Q: What is the target, and where does the binder sit?

A: It is a PDZ domain of human Partitioning defective 3 homolog. The site is a groove between a strand and a helix, plus an adjoining loop.

Q: The target's sequence is: MVKLVEVPNDGGPLGIHVVPFSARGGRTLGLLVKRLEKGGKAEHENLFRENDCIVRINDGDLRNRRFEQAQHMFRQAMRTPIIWFHVVP

The starting minibinder, 88 residues long, is: QEEEEEEEEEEDEKLSEEEKIRLAVRLSRRLKKKRSGRIMRRIFRLAQRLEERFEDDEEVQEAFFFAGFGVREEIIEFAEVIERRLNQ

Modelled complex:
Amino acid sequence: MVKLVEVPNDGGPLGIHVVPFSARGGRTLGLLVKRLEKGGKAEHENLFRENDCIVRINDGDLRNRRFEQAQHMFRQAMRTPIIWFHVVP
Amino acid sequence: QEEEEEEEEEEDEKLSEEEKIRLAVRLSRRLKKKRSGRIMRRIFRLAQRLEERFEDDEEVQEAFFFAGFGVREEIIEFAEVIERRLNQ
């Protein structure tokens, strides 16, 4: 059900357009992949598909977090050599 | 081609903060006219170096977050946001 996506952090944007998928109270349930950038990393390497929902970044679970916390989690992940995403297709 | 990008990265690293911002803005104008993956990658590398200087700036951090996932429009948006910081 959940799939694990390994993305080397070797530079360059992932090439996906995400929107927060939120529950009541402004808490995030995940990041919904709405679109892939044509010719971008995600499309070229088949990392994500439209309507995938990202629920974890590295050790950080996005579910039941505020959007500010999700931003912080992503910023910390950008410091690591490999970013692991947990994705619900 | 990767060797050329490594040379660009090394040159860009030497730029001052203001020079980095001005370069990102200039590149974003070119990106508005024509899609270019190379330009998007270059702006993103500049953004990674720039966002650290604005860690308490919610608008910059939100723009960086979306640029990090990175479609053309959001990378251009980051450049516009950071441009407003040149005169602050």

How are its mutants judged?

A: Each is compared with the incumbent, the best design so far. All structures and binding outcomes are predicted, not measured.

Q: What does F44L do? The binder's F44, in helix 3, rests on target G12 and M78.

A: It brings a large predicted gain and is kept. Leucine has no steady target contact, but binder M40 now reaches target P13, and binder E51 pairs with target R79. The smaller side chain may let the helix settle.

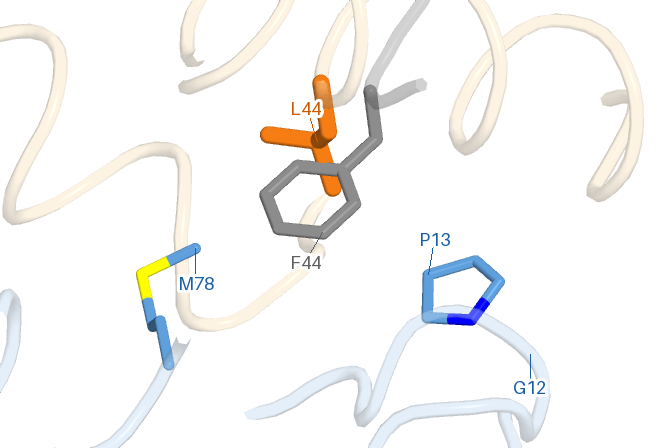
F44L near target G12, P13 and M78, with the old side chain gray, the new orange and target residues blue. In every panel, a dashed line is a polar contact in that particular model; some don't hold up in repeat predictions, and the text doesn't count them.

Q: And F69T? In helix 4, F69 touches target I16, V18, L31, F74 and F85, with backbone hydrogen bonds to G15 and I16.

A: Predicted affinity is much lower, so F69 stays. Threonine keeps those bonds and adds one to target L14, but packs against only V18 and F74, probably underfilling the hydrophobic pocket in this design.

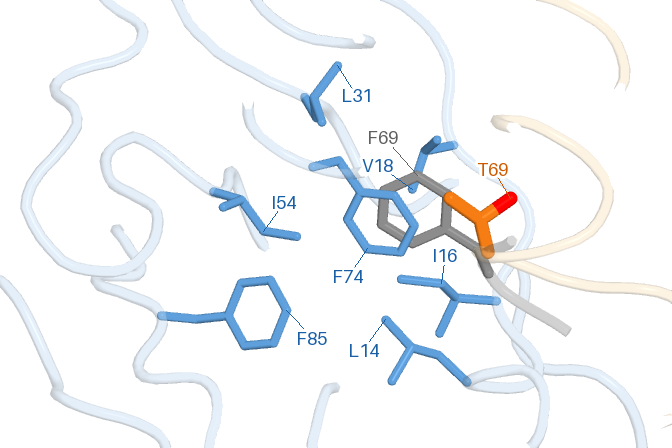
F69T among target I16, V18, L31, F74 and F85.

Q: E51, in helix 3, forms salt bridges with target R75 and R79. What about E51A?

A: A predicted gain makes this the incumbent. Alanine only grazes R75, while binder E52 takes over the bridge to R79, which may be the more comfortable pairing.

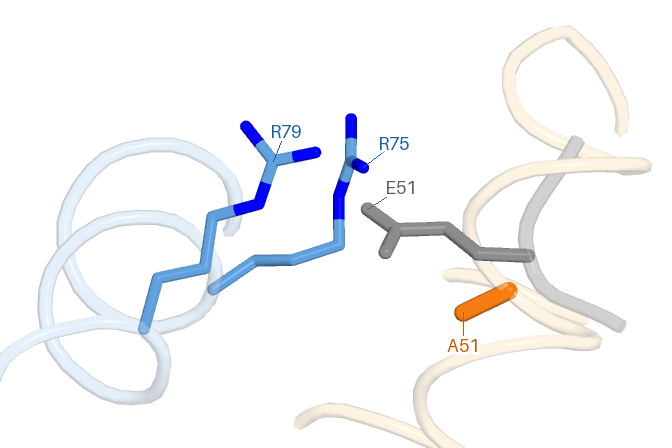
E51A beside target R75 and R79.

Q: How does M40V/F64I/F65Y fare? M40 touches target P13, F64 target R75 and M78, and F65 target L31, F67, Q71 and F74.

A: The predicted loss is large, and the swaps are dropped. The binder cannot be placed reliably. Disturbing two interface phenylalanines is a plausible cause, but no swap is isolated.

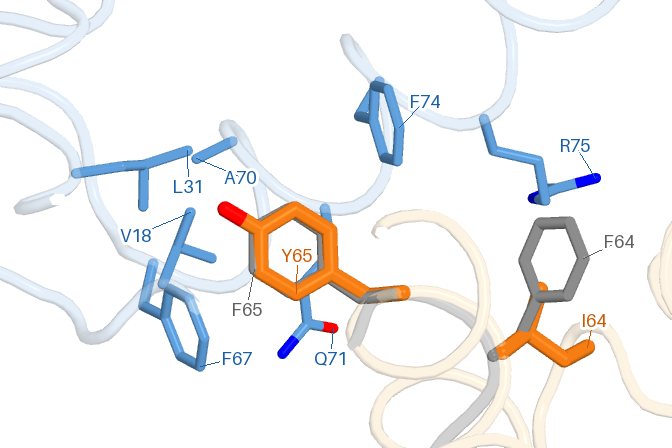
F65Y and F64I laid onto the incumbent's pose, near target L31, F67, F74 and R75.

Q: What if F69M replaces the ring in the pocket around target I16 and F74?

A: Predicted affinity is higher, and M69 is adopted. It retains the backbone bonds and touches target I16, V18 and F74, while binder R41, L44 and Q48 gain contacts with target D10, G12 and R75, respectively. A flexible hydrophobic chain may allow better seating.

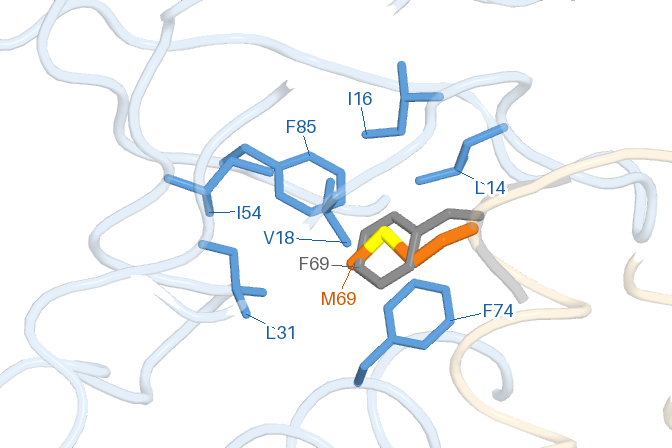
F69M among target I16, V18 and F74.

Q: And E52D/E62R/M69T? E52 pairs with target R79, E62 skims target F67 and Q71, and M69 occupies the pocket.

A: The incumbent stands, as predicted affinity is far lower. D52 bridges target R75 and R79 and R62 leans on F67, but T69 hardly engages the groove. That loosening may be responsible, though the swaps came together.

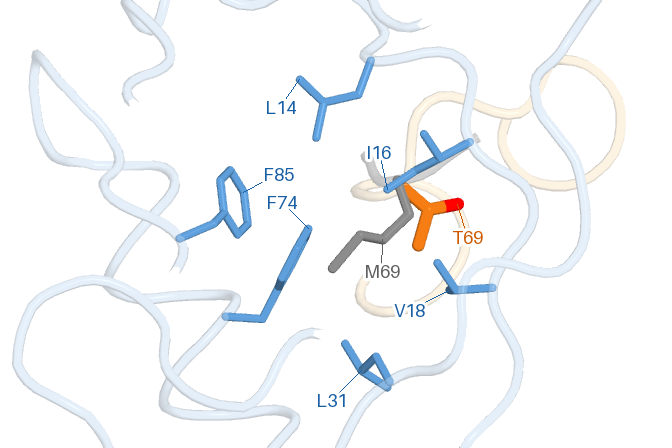
M69T near target L14, I16, V18 and F74.

Q: Binder E58, in helix 4, lies near the similarly charged target E68. What does E58P do?

A: Predicted affinity is about level, and the swap is not kept. Proline makes no lasting contact, so the repulsion probably matters little.

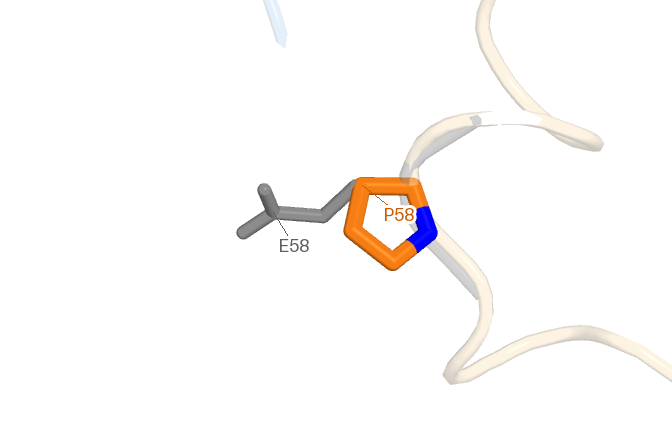
E58P, with no target residue close enough to draw.

Q: G70 hydrogen-bonds to target G15, backbone to backbone. What happens with G70N?

A: A large predicted loss rules it out. No dependable bound arrangement emerges; perhaps asparagine crowds the target's loop in this design.

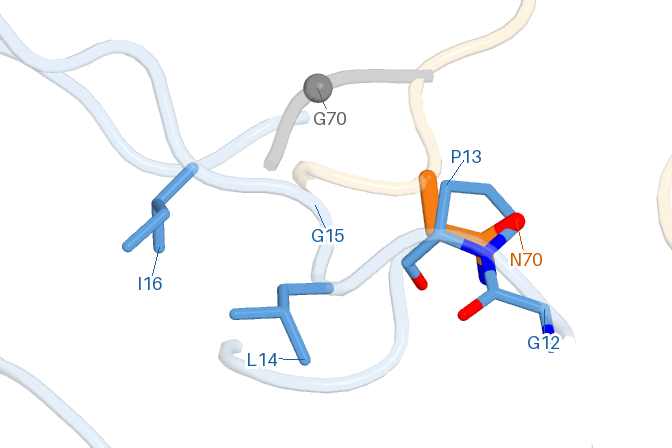
G70N laid onto the incumbent's pose, near target P13, L14 and G15.

Q: And G70A, at that same contact with target G15?

A: Predicted affinity is again much lower, so glycine stays. The backbone bond survives, and the contacts do not explain the loss.

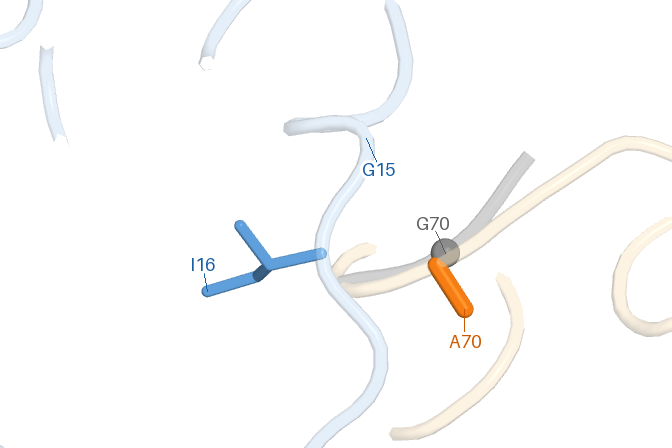
G70A beside target G15 and I16.

Q: How about E52Y, at the salt bridge to target R79?

A: It is set aside with a large predicted loss. Tyrosine lies against target R75 and R79 and hydrogen-bonds to Q76, which apparently cannot replace a negative charge beside the arginines.

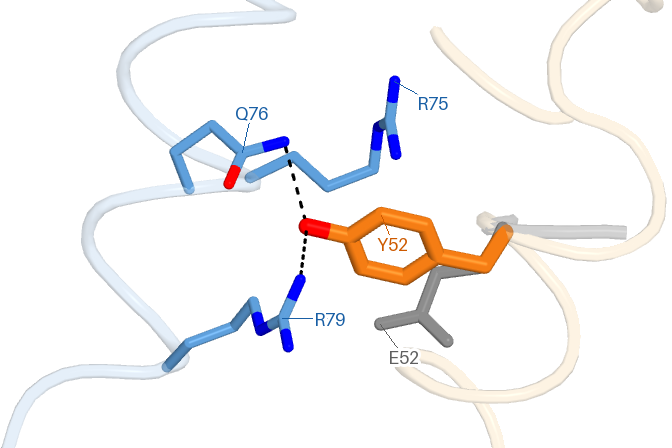
E52Y with target R75, Q76 and R79.

Q: A51 just brushes target R75. What does A51F give?

A: Much lower predicted affinity, so alanine remains. The ring presses on R75, but binder Q48 loses its hydrogen bond, E52 its salt bridge and F64 its contact with target M78. Bulk here seems to displace the neighbors.

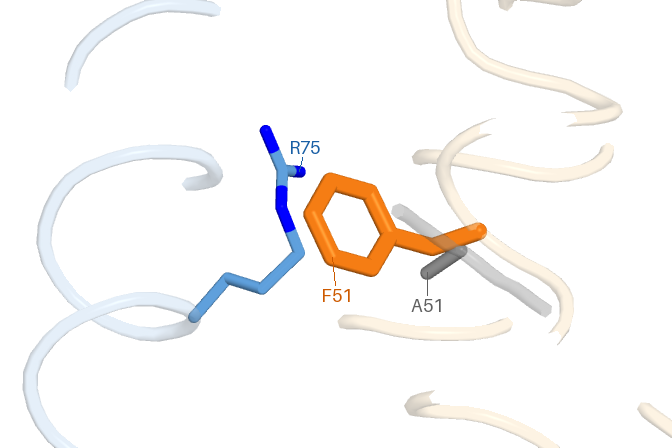
A51F beside target R75.

Q: What of Q48L/E52D/M69T? Q48 bonds to the backbone of target R75 and touches M78 and R79, E52 pairs with R79, and M69 contacts target I16, V18 and F74.

A: This is a predicted gain, and all three carry forward. L48 rests on target R75, D52 bridges R75 and R79, and T69 meets target L14 and F74 with its backbone bonds intact. The earlier E52D/M69T combination had E62R instead of Q48L, so context matters; leucine may help threonine seat.

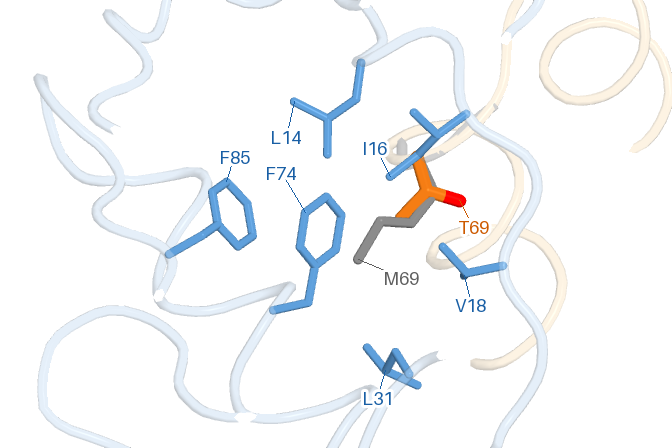
M69T among target L14, I16 and F74.

Q: And E6A, in helix 1, where E6 has no stable target contact?

A: Predicted affinity is essentially unchanged, and the incumbent holds. Alanine makes no contact either, as expected away from the interface.

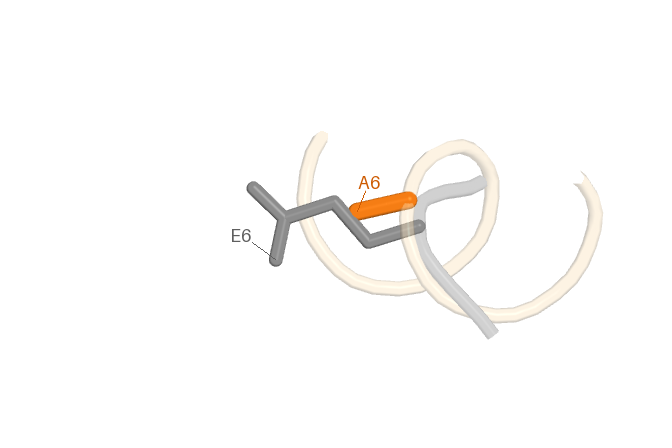
E6A, with no target residue near enough to show.

Q: What about E62R/V71G? E62 lightly touches target F67 and Q71, and V71, in a loop, sits against target E37.

A: Predicted affinity is higher, and both are kept. R62 grazes target Q71 and G71 grazes target P13, which explains little. Glycine may relax the loop, but neither swap can be credited alone.

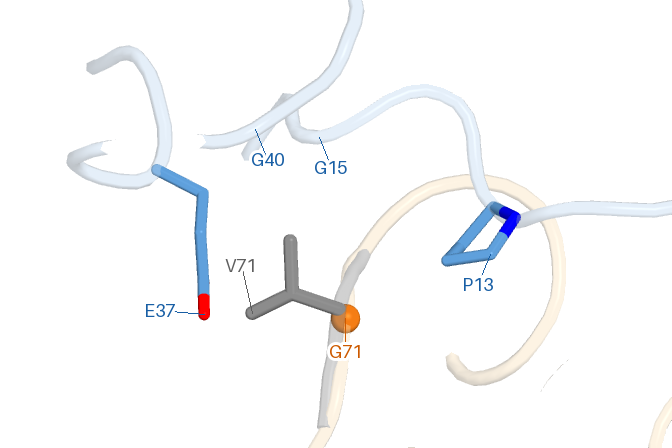
V71G near target P13, G15 and E37.

Q: How does G70K do, at the backbone bond to target G15?

A: There is no clear predicted change, so glycine stays. Lysine keeps the bond and reaches target H17, while binder T69 loses its packing against target L14. Its flexibility, or the changed neighbors, may explain why it is tolerated when asparagine and alanine are not.

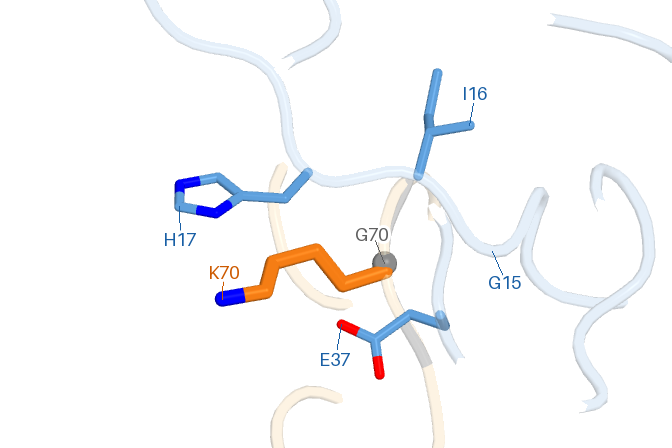
G70K near target G15, H17 and E37.

Q: And L44Y/F64D/G68I? L44 touches target G12 and P13, F64 covers target F74, R75 and M78, and G68 shares a backbone bond with target L14.

A: The mutant is discarded with a large predicted loss. Y44 spreads over the target's loop and M78, D64 pairs with R75, and I68 touches R75 instead of bonding to L14. Lost aromatic packing and added bulk could both contribute.

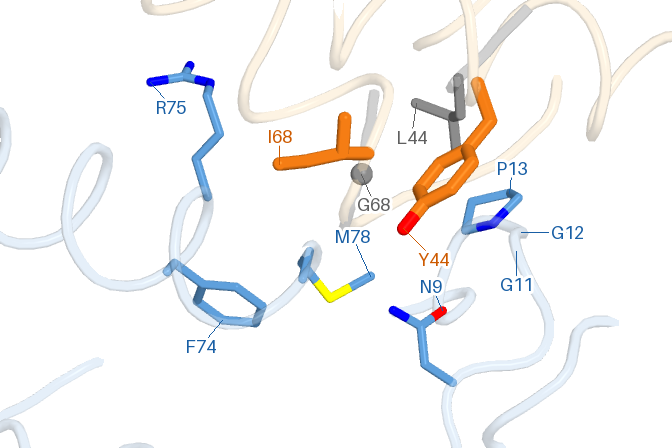
L44Y and G68I near target G12, P13, R75 and M78.

Q: Which design is best overall?

A: The one carrying F44L/Q48L/E51A/E52D/E62R/F69T/V71G, with a confidently modelled interface and far higher predicted affinity than the start: QEEEEEEEEEEDEKLSEEEKIRLAVRLSRRLKKKRSGRIMRRILRLALRLADRFEDDEEVQRAFFFAGTGGREEIIEFAEVIERRLNQ

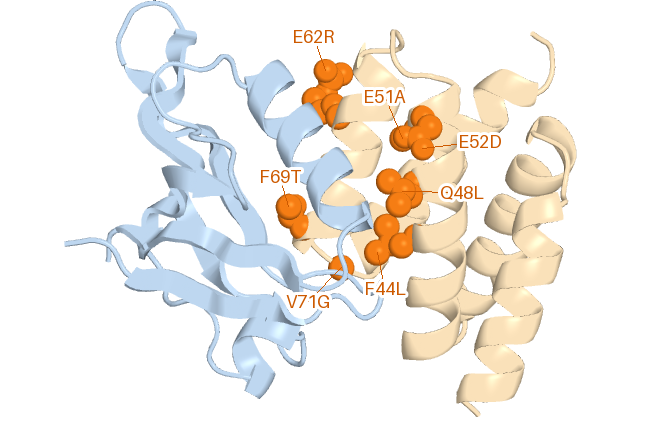
The final complex, with the target pale blue, the binder pale orange and side chains changed from the start as orange spheres.

Q: What does this target want from a binder?

A: The predictions favor backbone hydrogen bonds from binder positions 68 to 70 to target L14, G15 and I16, supported by binder phenylalanines 64 and 65 against the target's helix. At binder position 69, methionine suits the pocket, while threonine succeeds only in designs that also carry L48 and D52. Glycine is the safest choice at 70.

Along helix 3, they favor leucine at 44 by the target's loop, leucine at 48, a small residue at 51 and an acid at 52 facing target R75 and R79. They disfavor aromatic rings at 44, 51 and 52 and, on the evidence of combined swaps only, replacing binder F64, F65 or G68.